An asparagine in a proline-rich loop marks the surface studied here, beside a patch of aromatic and aliphatic side chains. The surface belongs to an SgcJ/EcaC family oxidoreductase from Pseudonocardia sp., and the binder is a 122-residue nanobody. All the structures and binding effects described are computed, and none is measured in a laboratory.

Target sequence: MVQADSGIRTEIDQVNRRFEEALEQGDAAAVGSVYTDDAVLLPPNGPMTNGRDAITKYWQGVMDMGLRGIELRTLSFVQDGDDAAHEIGTASLAIKPEGGEPMTDSVKYVVLWRREAAGEWRLAVDIWNGAG

Starting nanobody: QVQLQESGGGSVQAGGSLKLSCAASGRTFRITVMGWFRQAPGQDREFVATITYDGSTDYADSVKGRFTISRDNAKNTGYLQMNSLKPEDTAVYYCAARVVDVLEPFREVDYWGQGTQVTVSS

The predicted pose of the binder on its target:
């Protein structure tokens, strides 16, 4: 069993804050940069999205549809090895469609994290569905 | 899940008017197309009218000039104004919507309402 490093949790939190900030600024390239090059995105009711370029396009499409903000809340974080971890959390979504009223929604997610050779932690697998 | 609720149906004499409404509710979405279809007993479901998010409309020949489709994107609500009604317009009218969820921008899903009865008497 690998004991969680408090520094690693801090690094993961910082990456999650960068994701939130990039999305709020409408910067899909910055959103995509938090994923590994070969990452997989698993949105509900749709195909898998493979690789950072395709994931960037996915988030651009979501922002074009009116996603304005996201607030991530980590519920659990478990280090699975020196270079691997998993996170379970919820996300609150702020949405303003063009010509529509602002609205909110919630999802629950699992993220598999990977530490890359340069020491940075990035999202390797990202799956979510509705919070109910 | 998006739910469509029709209202405004009922009985009217020939030559009268009715206005149908279709309110969409549910999780984050854009309605790219709203439409109305109708079905009389023993008949196939018939296209009546559609309206796109940007306001482009299309109508069945049998209703052109008498029916007007409109929508309020802020309220996720569509309308069908039916004027100069004829007994042949008697049917169950169904609202339909083609929907894209914000988190699923490349996938369209069609939803249907439960239907509302319109009866036009001579």
């Amino acid at each position: 069993m690998v004991q969680a490093d408090s520094g690693i949790r801090t690094e993961i939190d910082q990456v999650n804050r960068r994701f939130e900030e990039a999305l709020e600024q409408g910067d899909a390239a910055a959103v995509g940069s938090v994923y590994t090059d070969d990452a997989v995105l698993l949105p509900p009711n749709g195909p898998m999205t493979n690789g950072r370029d395709a994931i960037t396009k996915y988030w651009q499409g979501v922002m074009d549809m009116g996603l304005r903000g996201i607030e991530l809340r980590t519920l659990s974080f478990v280090q699975d090895g020196d270079d691997a971890a998993h996170e379970i959390g919820t996300a609150s979504l702020a949405i303003k469609p063009e010509g529509g009223e602002p609205m909110t929604d919630s999802v629950k997610y699992v993220v598999l994290w990977r530490r890359e050779a340069a020491g940075e932690w990035r999202l390797a697998v990202d799956i979510w569905n509705g919070a109910g | 899940q998006v739910q469509l609720q029709e209202s405004g149906g009922g009985s009217v004499q020939a030559g009268g008017s009715l206005k149908l409404s279709c309110a969409a509710s549910g999780r984050t979405f854009r309605i790219t197309v709203m439409g109305w279809f109708r079905q009389a007993p023993g008949q196939d479901r018939e296209f009546v009218a559609t309206i796109t998010y940007d306001g482009s409309t299309d109508y069945a020949d049998s209703v052109k000039g008498r029916f007007t489709i409109s929508r309020d994107n802020a309220k996720n609500t569509g309308y069908l104004q039916m004027n100069s009604l004829k007994p042949e317009d008697t049917a169950v009218y169904y609202c339909a919507a083609r929907v894209v969820d914000v988190l699923e921008p490349f996938r369209e899903v069609d939803y249907w309402g439960q239907g509302t009865q319109v009866t036009v008497s001579s």

Residues are numbered sequentially along each chain, without an antibody numbering scheme. In the starting model, CDR3 lies across the target's N45 loop, its helical residues Y58, V62 and M65, and its strand residue L93. In CDR1, binder R27 forms a salt bridge with target D105. Each mutant is made from the running best, initially this design, and all mutations are in the binder.

With T28V, the predicted interface is about as good as that of the running best. Binder T28, in CDR1, rests against target I95 and M103, whereas valine only grazes target P97, G99 and M103. A backbone hydrogen bond between binder A74 and target G99 also disappears. Trading a hydroxyl for a methyl brings no evident benefit, and threonine stays.

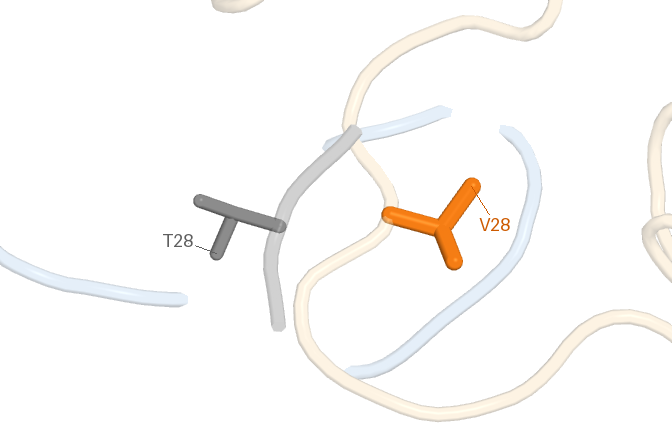
T28V, with the old binder laid onto the new pose, the old side chain gray and the new one orange; target residues, blue in close-ups, are too distant to appear here. In every panel, a dashed line is a polar contact in that particular model; the text goes by what most predictions agree on, which may be fewer bonds.

In predicted binding, the R30Y mutant is essentially unchanged. The CDR1 arginine lies against target M65, while the tyrosine meets target P97, and the bond from binder A74 to target G99 is again lost. One packing contact seems to substitute for another, and R30 is retained.

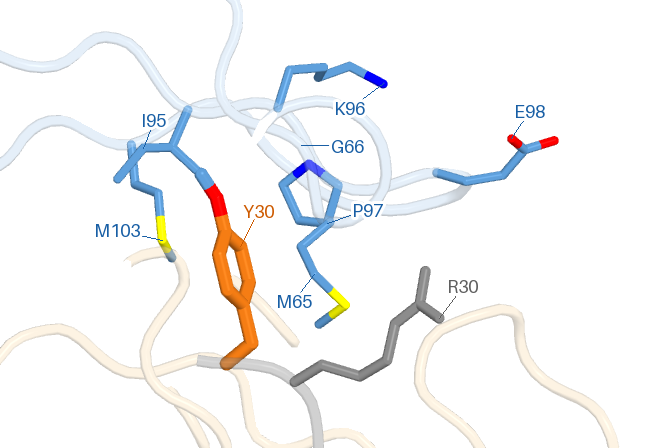
R30Y, with target residues including M65, I95, P97 and E98.

Modeling suggests that, upon Y53L, the binder retains its affinity. Binder Y53, in CDR2, hydrogen-bonds to the backbone of target E98. Leucine has no polar group to offer and finds no lasting contact, so this bond probably contributes little. The mutation is not carried forward.

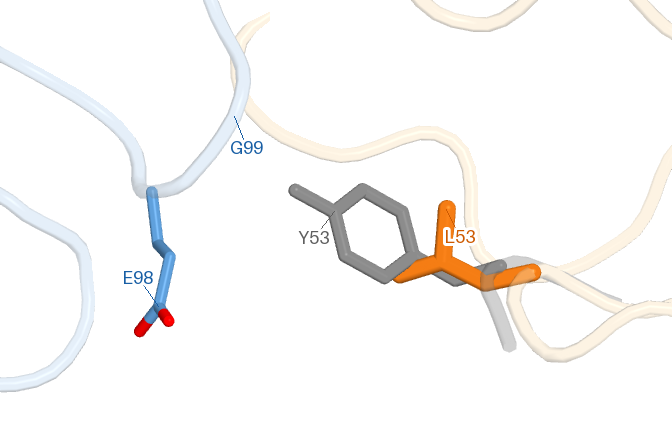
Y53L beside target E98 and G99.

The modeled interface of E104T is likely equal to that of the running best. Glutamate and threonine at this CDR3 position both lean on target N45, which may explain the tie. A salt bridge appears between binder R30 and target E98 without a net advantage, and the running best stands.

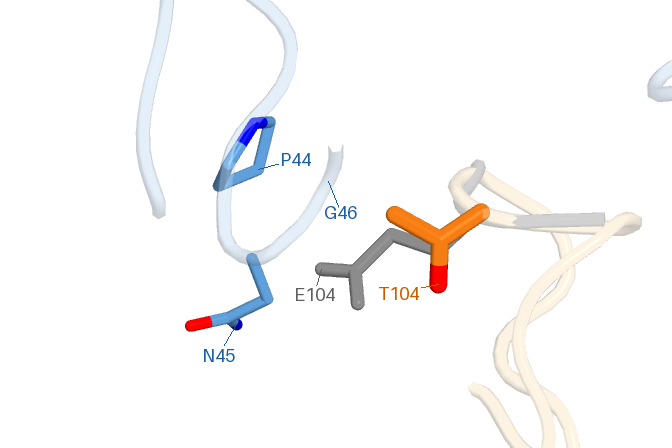
E104T beside target P44, N45 and G46.

Binding-wise, the Y53N mutant is predicted to be unchanged. Asparagine is polar but much shorter than tyrosine, and it loses the bond to target E98. Elsewhere, binder F29 picks up contact with target D105, and binder L103 with target V62 and W128. Tyrosine stays, although two quite different replacements now suggest that the position is tolerant.

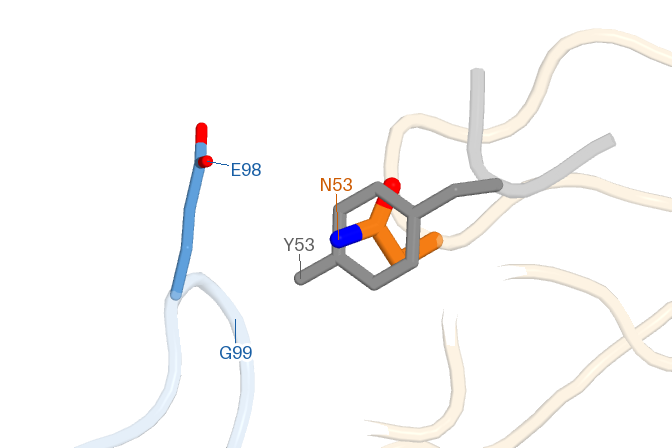
Y53N beside target E98 and G99.

Upon Y53K and F106I together, the binder is predicted to lose affinity. Before mutation, binder Y53 bonds to target E98, and F106 in CDR3 sits against target Y58. The mutant cannot be placed reliably on the target, so its contacts are unknown. The tolerance of position 53 casts suspicion on the lost ring at 106, but the new lysine charge could also matter. Neither mutation is kept.

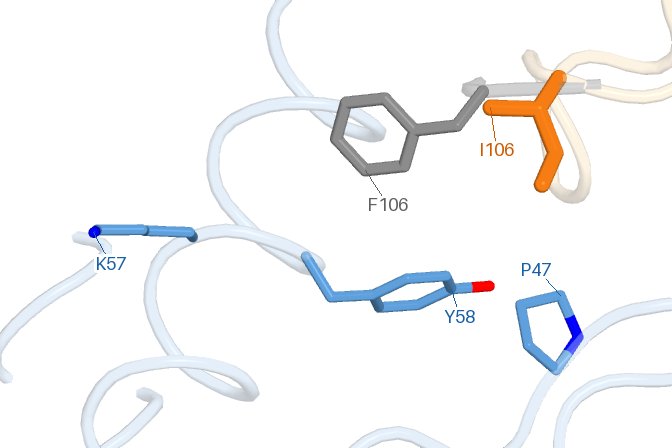
F106I with target P47, K57 and Y58.

For E108D, the computed interface is likely worse than that of the running best. Binder E108, in CDR3, has no persistent contact with the target, and the mutant's pose is uncertain, so contacts do not explain the result. Glutamate remains.

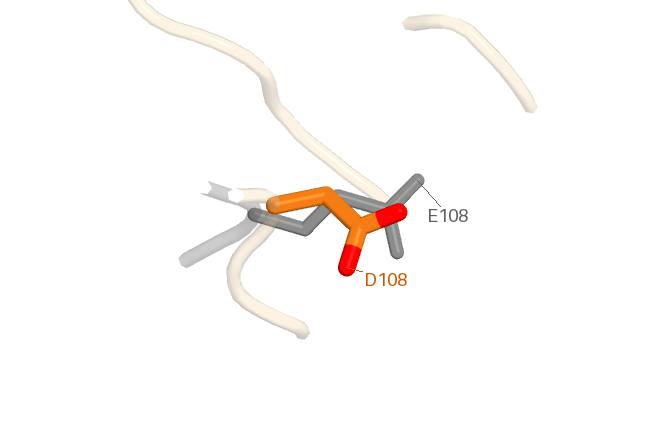
E108D, with no target residue near enough to be drawn.

Predicted binding of the E104D mutant is improved. Where glutamate simply rests on target N45, aspartate hydrogen-bonds to it and also touches target P44. Being one methylene shorter, it plausibly holds its carboxylate at a better distance from the asparagine.

The effects extend beyond that loop. The backbone of binder L103 gains a hydrogen bond to target W128, and framework residue N76 of the binder settles against target G99 and bonds to its backbone, replacing the bond from binder A74. Binder V100 draws away from target M65. The gain may therefore reflect a resettling of the whole nanobody as well as the local bond. This mutant becomes the running best.

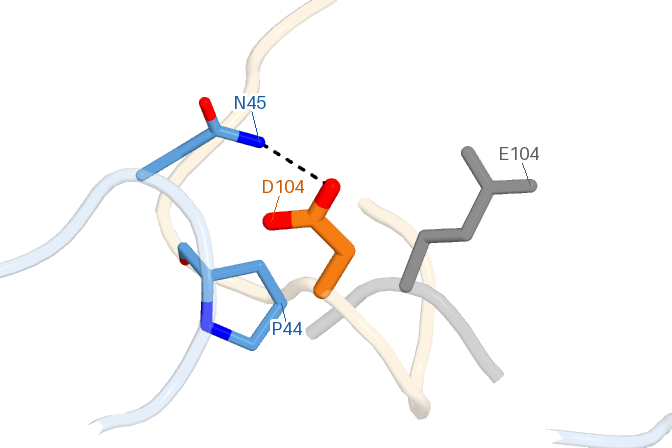
E104D beside target P44 and N45, with the old binder laid onto the new pose.

Modeling suggests that, with L103Q and F106L, the binder loses a great deal of affinity. In the running best, binder L103 lies against target L93, and binder F106 now covers target P43, N45, G46 and P47. The mutant has no dependable pose. Glutamine would bring a polar amide into nonpolar surroundings, and leucine would remove a flat ring from the proline-rich loop. Either could be responsible, and both are dropped.

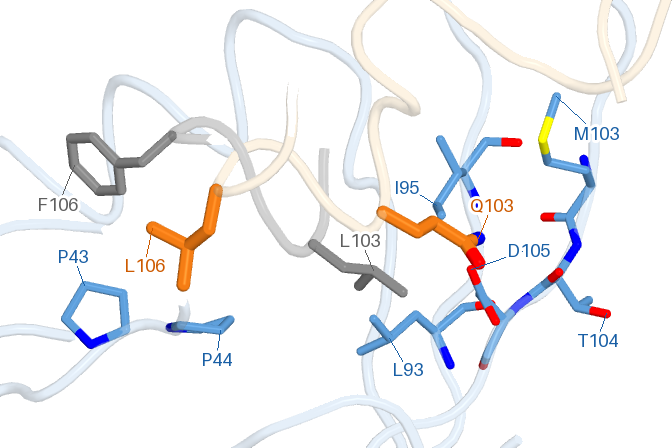
L103Q and F106L laid onto the earlier design's pose, with target residues including P43, P44, L93 and I95.

With P105H and R107K, the predicted interface is far worse than that of the running best. In CDR3, P105 only brushes target Y58, while R107 lies along target N45. The model finds no convincing placement for the mutant. Proline restricts backbone shape, and arginine has a flat guanidinium group that lysine lacks, so either loss could be costly. The pair is set aside.

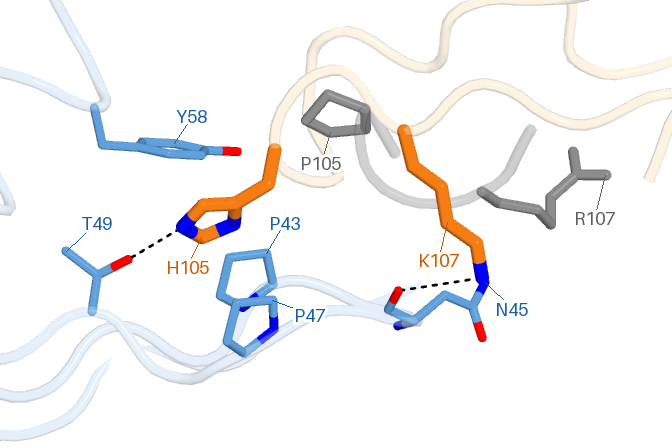
P105H and R107K with target P43, N45, P47, T49 and Y58.

Binding-wise, the D104S mutant is predicted to be impaired. Aspartate touches target P44 and bonds to target N45, while serine's contacts cannot be assigned with confidence. Since threonine merely matches glutamate and serine falls short of aspartate, the position seems to favor short reach and a carboxylate together. The binder keeps D104.

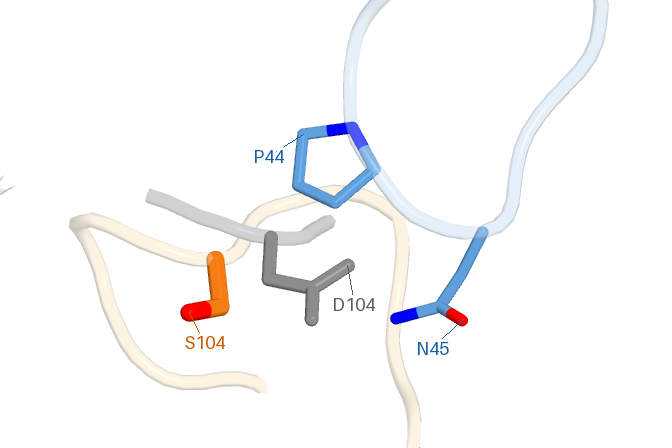
D104S laid onto the earlier design's pose, beside target P44 and N45.

Upon E108D, now made alongside the retained E104D, the binder loses much of its modeled affinity. Once more the glutamate has no stable partner on the target, and the mutant has no trustworthy pose. The longer side chain may help support the shape of CDR3, though the contacts cannot show this. The mutation is discarded.

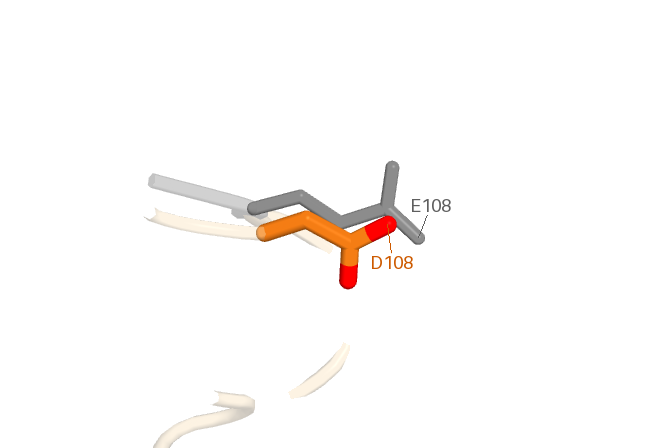
E108D in the binder carrying D104, with no target residue within drawing distance.

The computed interface of R107N is likely worse than that of the running best. Arginine presses against target N45, and the mutant's position on the target is unresolved. A much shorter, neutral side chain may be unable to reach the loop in the same way, so the binder keeps R107.

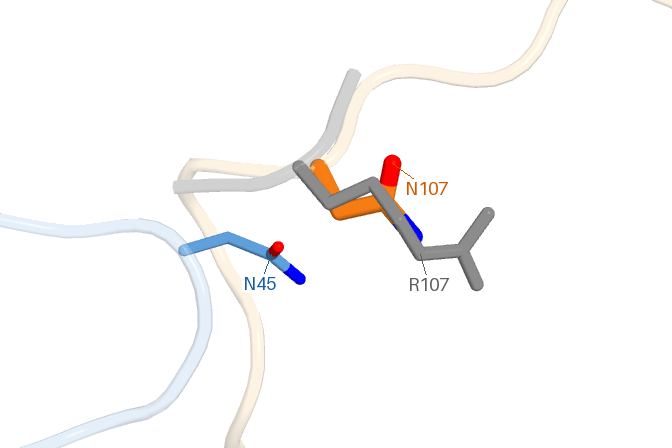
R107N beside target N45.

In predicted binding, the L103H mutant is severely impaired. Leucine meets target L93 with its side chain and target W128 with its backbone, and no reliable contacts emerge for histidine. A rigid, polar ring probably suits this hydrophobic patch poorly. This single mutation shows that position 103 is sensitive in its own right, consistent with the earlier glutamine double mutant. Leucine stays.

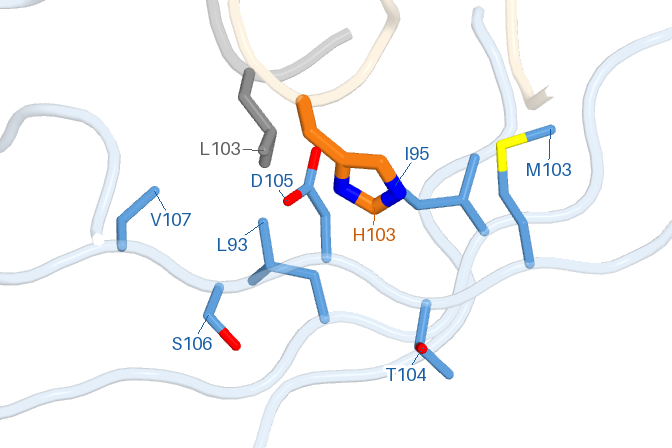
L103H laid onto the earlier design's pose, with target residues including L93, I95, D105 and V107.

Modeling suggests that, upon P105Y, the binder's affinity falls sharply. Proline's light touch on target Y58 hardly accounts for so large an effect, and the mutant cannot be positioned with confidence. Proline may instead hold the turn that presents its neighbors, or a bulky ring may not fit. Both readings agree with the histidine double mutant, and proline is retained.

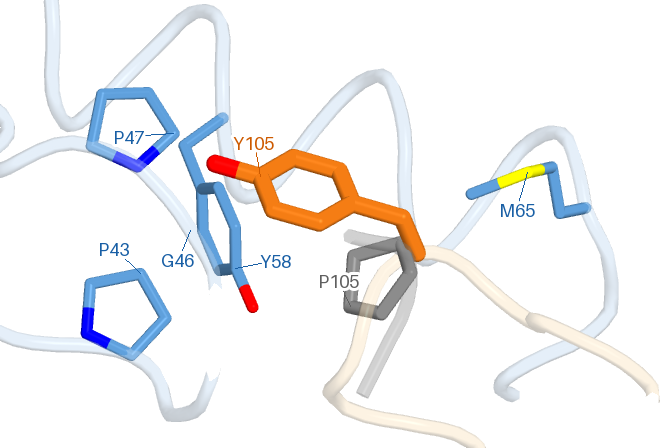
P105Y with target P43, G46, P47, Y58 and M65.

With V100A and F106Y, the predicted interface is likely better than that of the running best. At CDR3 position 100, alanine only skims target M65, as valine does. Binder Y106 keeps an aromatic ring against target N45, G46 and P47 but gives up target P43. Elsewhere, binder R27 gains a hydrogen bond to the backbone of target T104, and binder V102 moves from target M65 to I95. A flat ring plausibly suits this proline and glycine surface, but neither mutation is tested alone, so the credit belongs to the pair. Both enter the running best.

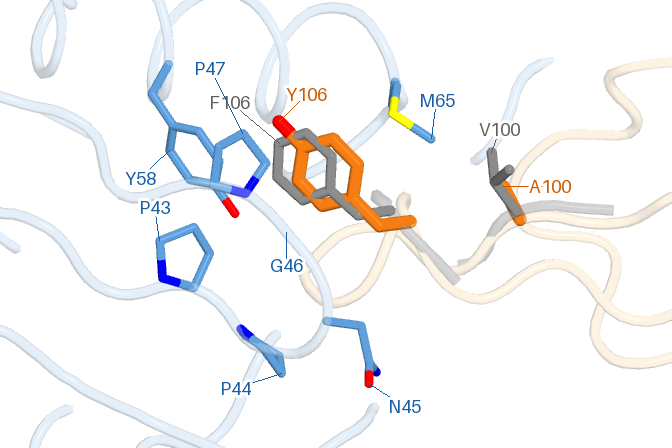
V100A and F106Y, with target residues including N45, G46, P47 and M65.

Binding-wise, the D101K mutant is predicted to be greatly improved. Binder D101, in CDR3, places a negative charge close to another on target D105. Lysine reverses the charge and forms a salt bridge with that residue, while binder V102 regains contact with target M65. The effect is probably large because one mutation both removes a repulsion and adds an attraction. This mutant becomes the running best.

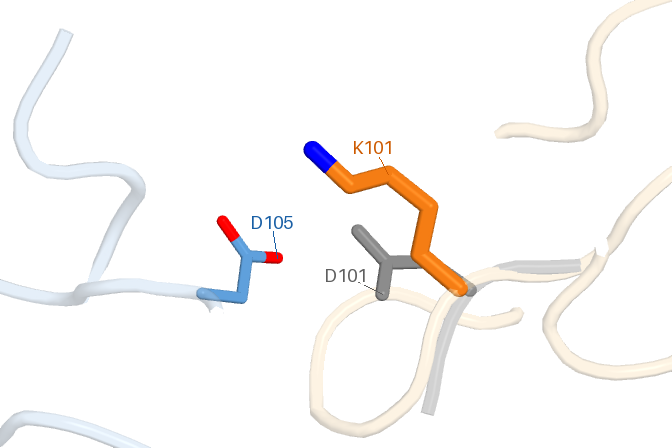
D101K beside target D105.

The best design overall thus carries V100A, D101K, E104D and F106Y. Its interface is modeled with confidence, and it is predicted to bind far better than the starting nanobody.

Final sequence: QVQLQESGGGSVQAGGSLKLSCAASGRTFRITVMGWFRQAPGQDREFVATITYDGSTDYADSVKGRFTISRDNAKNTGYLQMNSLKPEDTAVYYCAARVAKVLDPYREVDYWGQGTQVTVSS

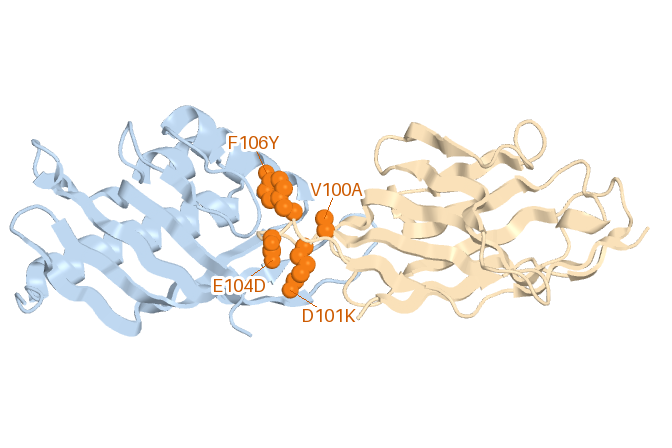
The whole final complex, with the target pale blue, the binder pale orange and the side chains that differ from the start as orange spheres.

Against this target, the predictions favor a CDR3 that matches three neighboring surfaces. Target D105 calls for positive charge, supplied by binder K101 with R27 from CDR1. The hydrophobic patch favors aliphatic side chains: binder L103 nestles among target W59, V62, L93 and W128, while binder V102 meets target M65, L67 and I95. The target's N45 loop favors a short carboxylate at binder position 104, arginine at 107 and probably an aromatic ring at 106, although the evidence for the ring comes only from double mutants.

The predictions also favor keeping binder P105 and E108, which appear to matter more than their contacts suggest. Binder positions 28, 30 and 53 tolerate the single mutations tried but gain nothing from them. The features to avoid in the binder are a negative charge facing target D105, a polar side chain at 103, a bulky ring in place of the proline at 105, and shortened side chains at 107 or 108.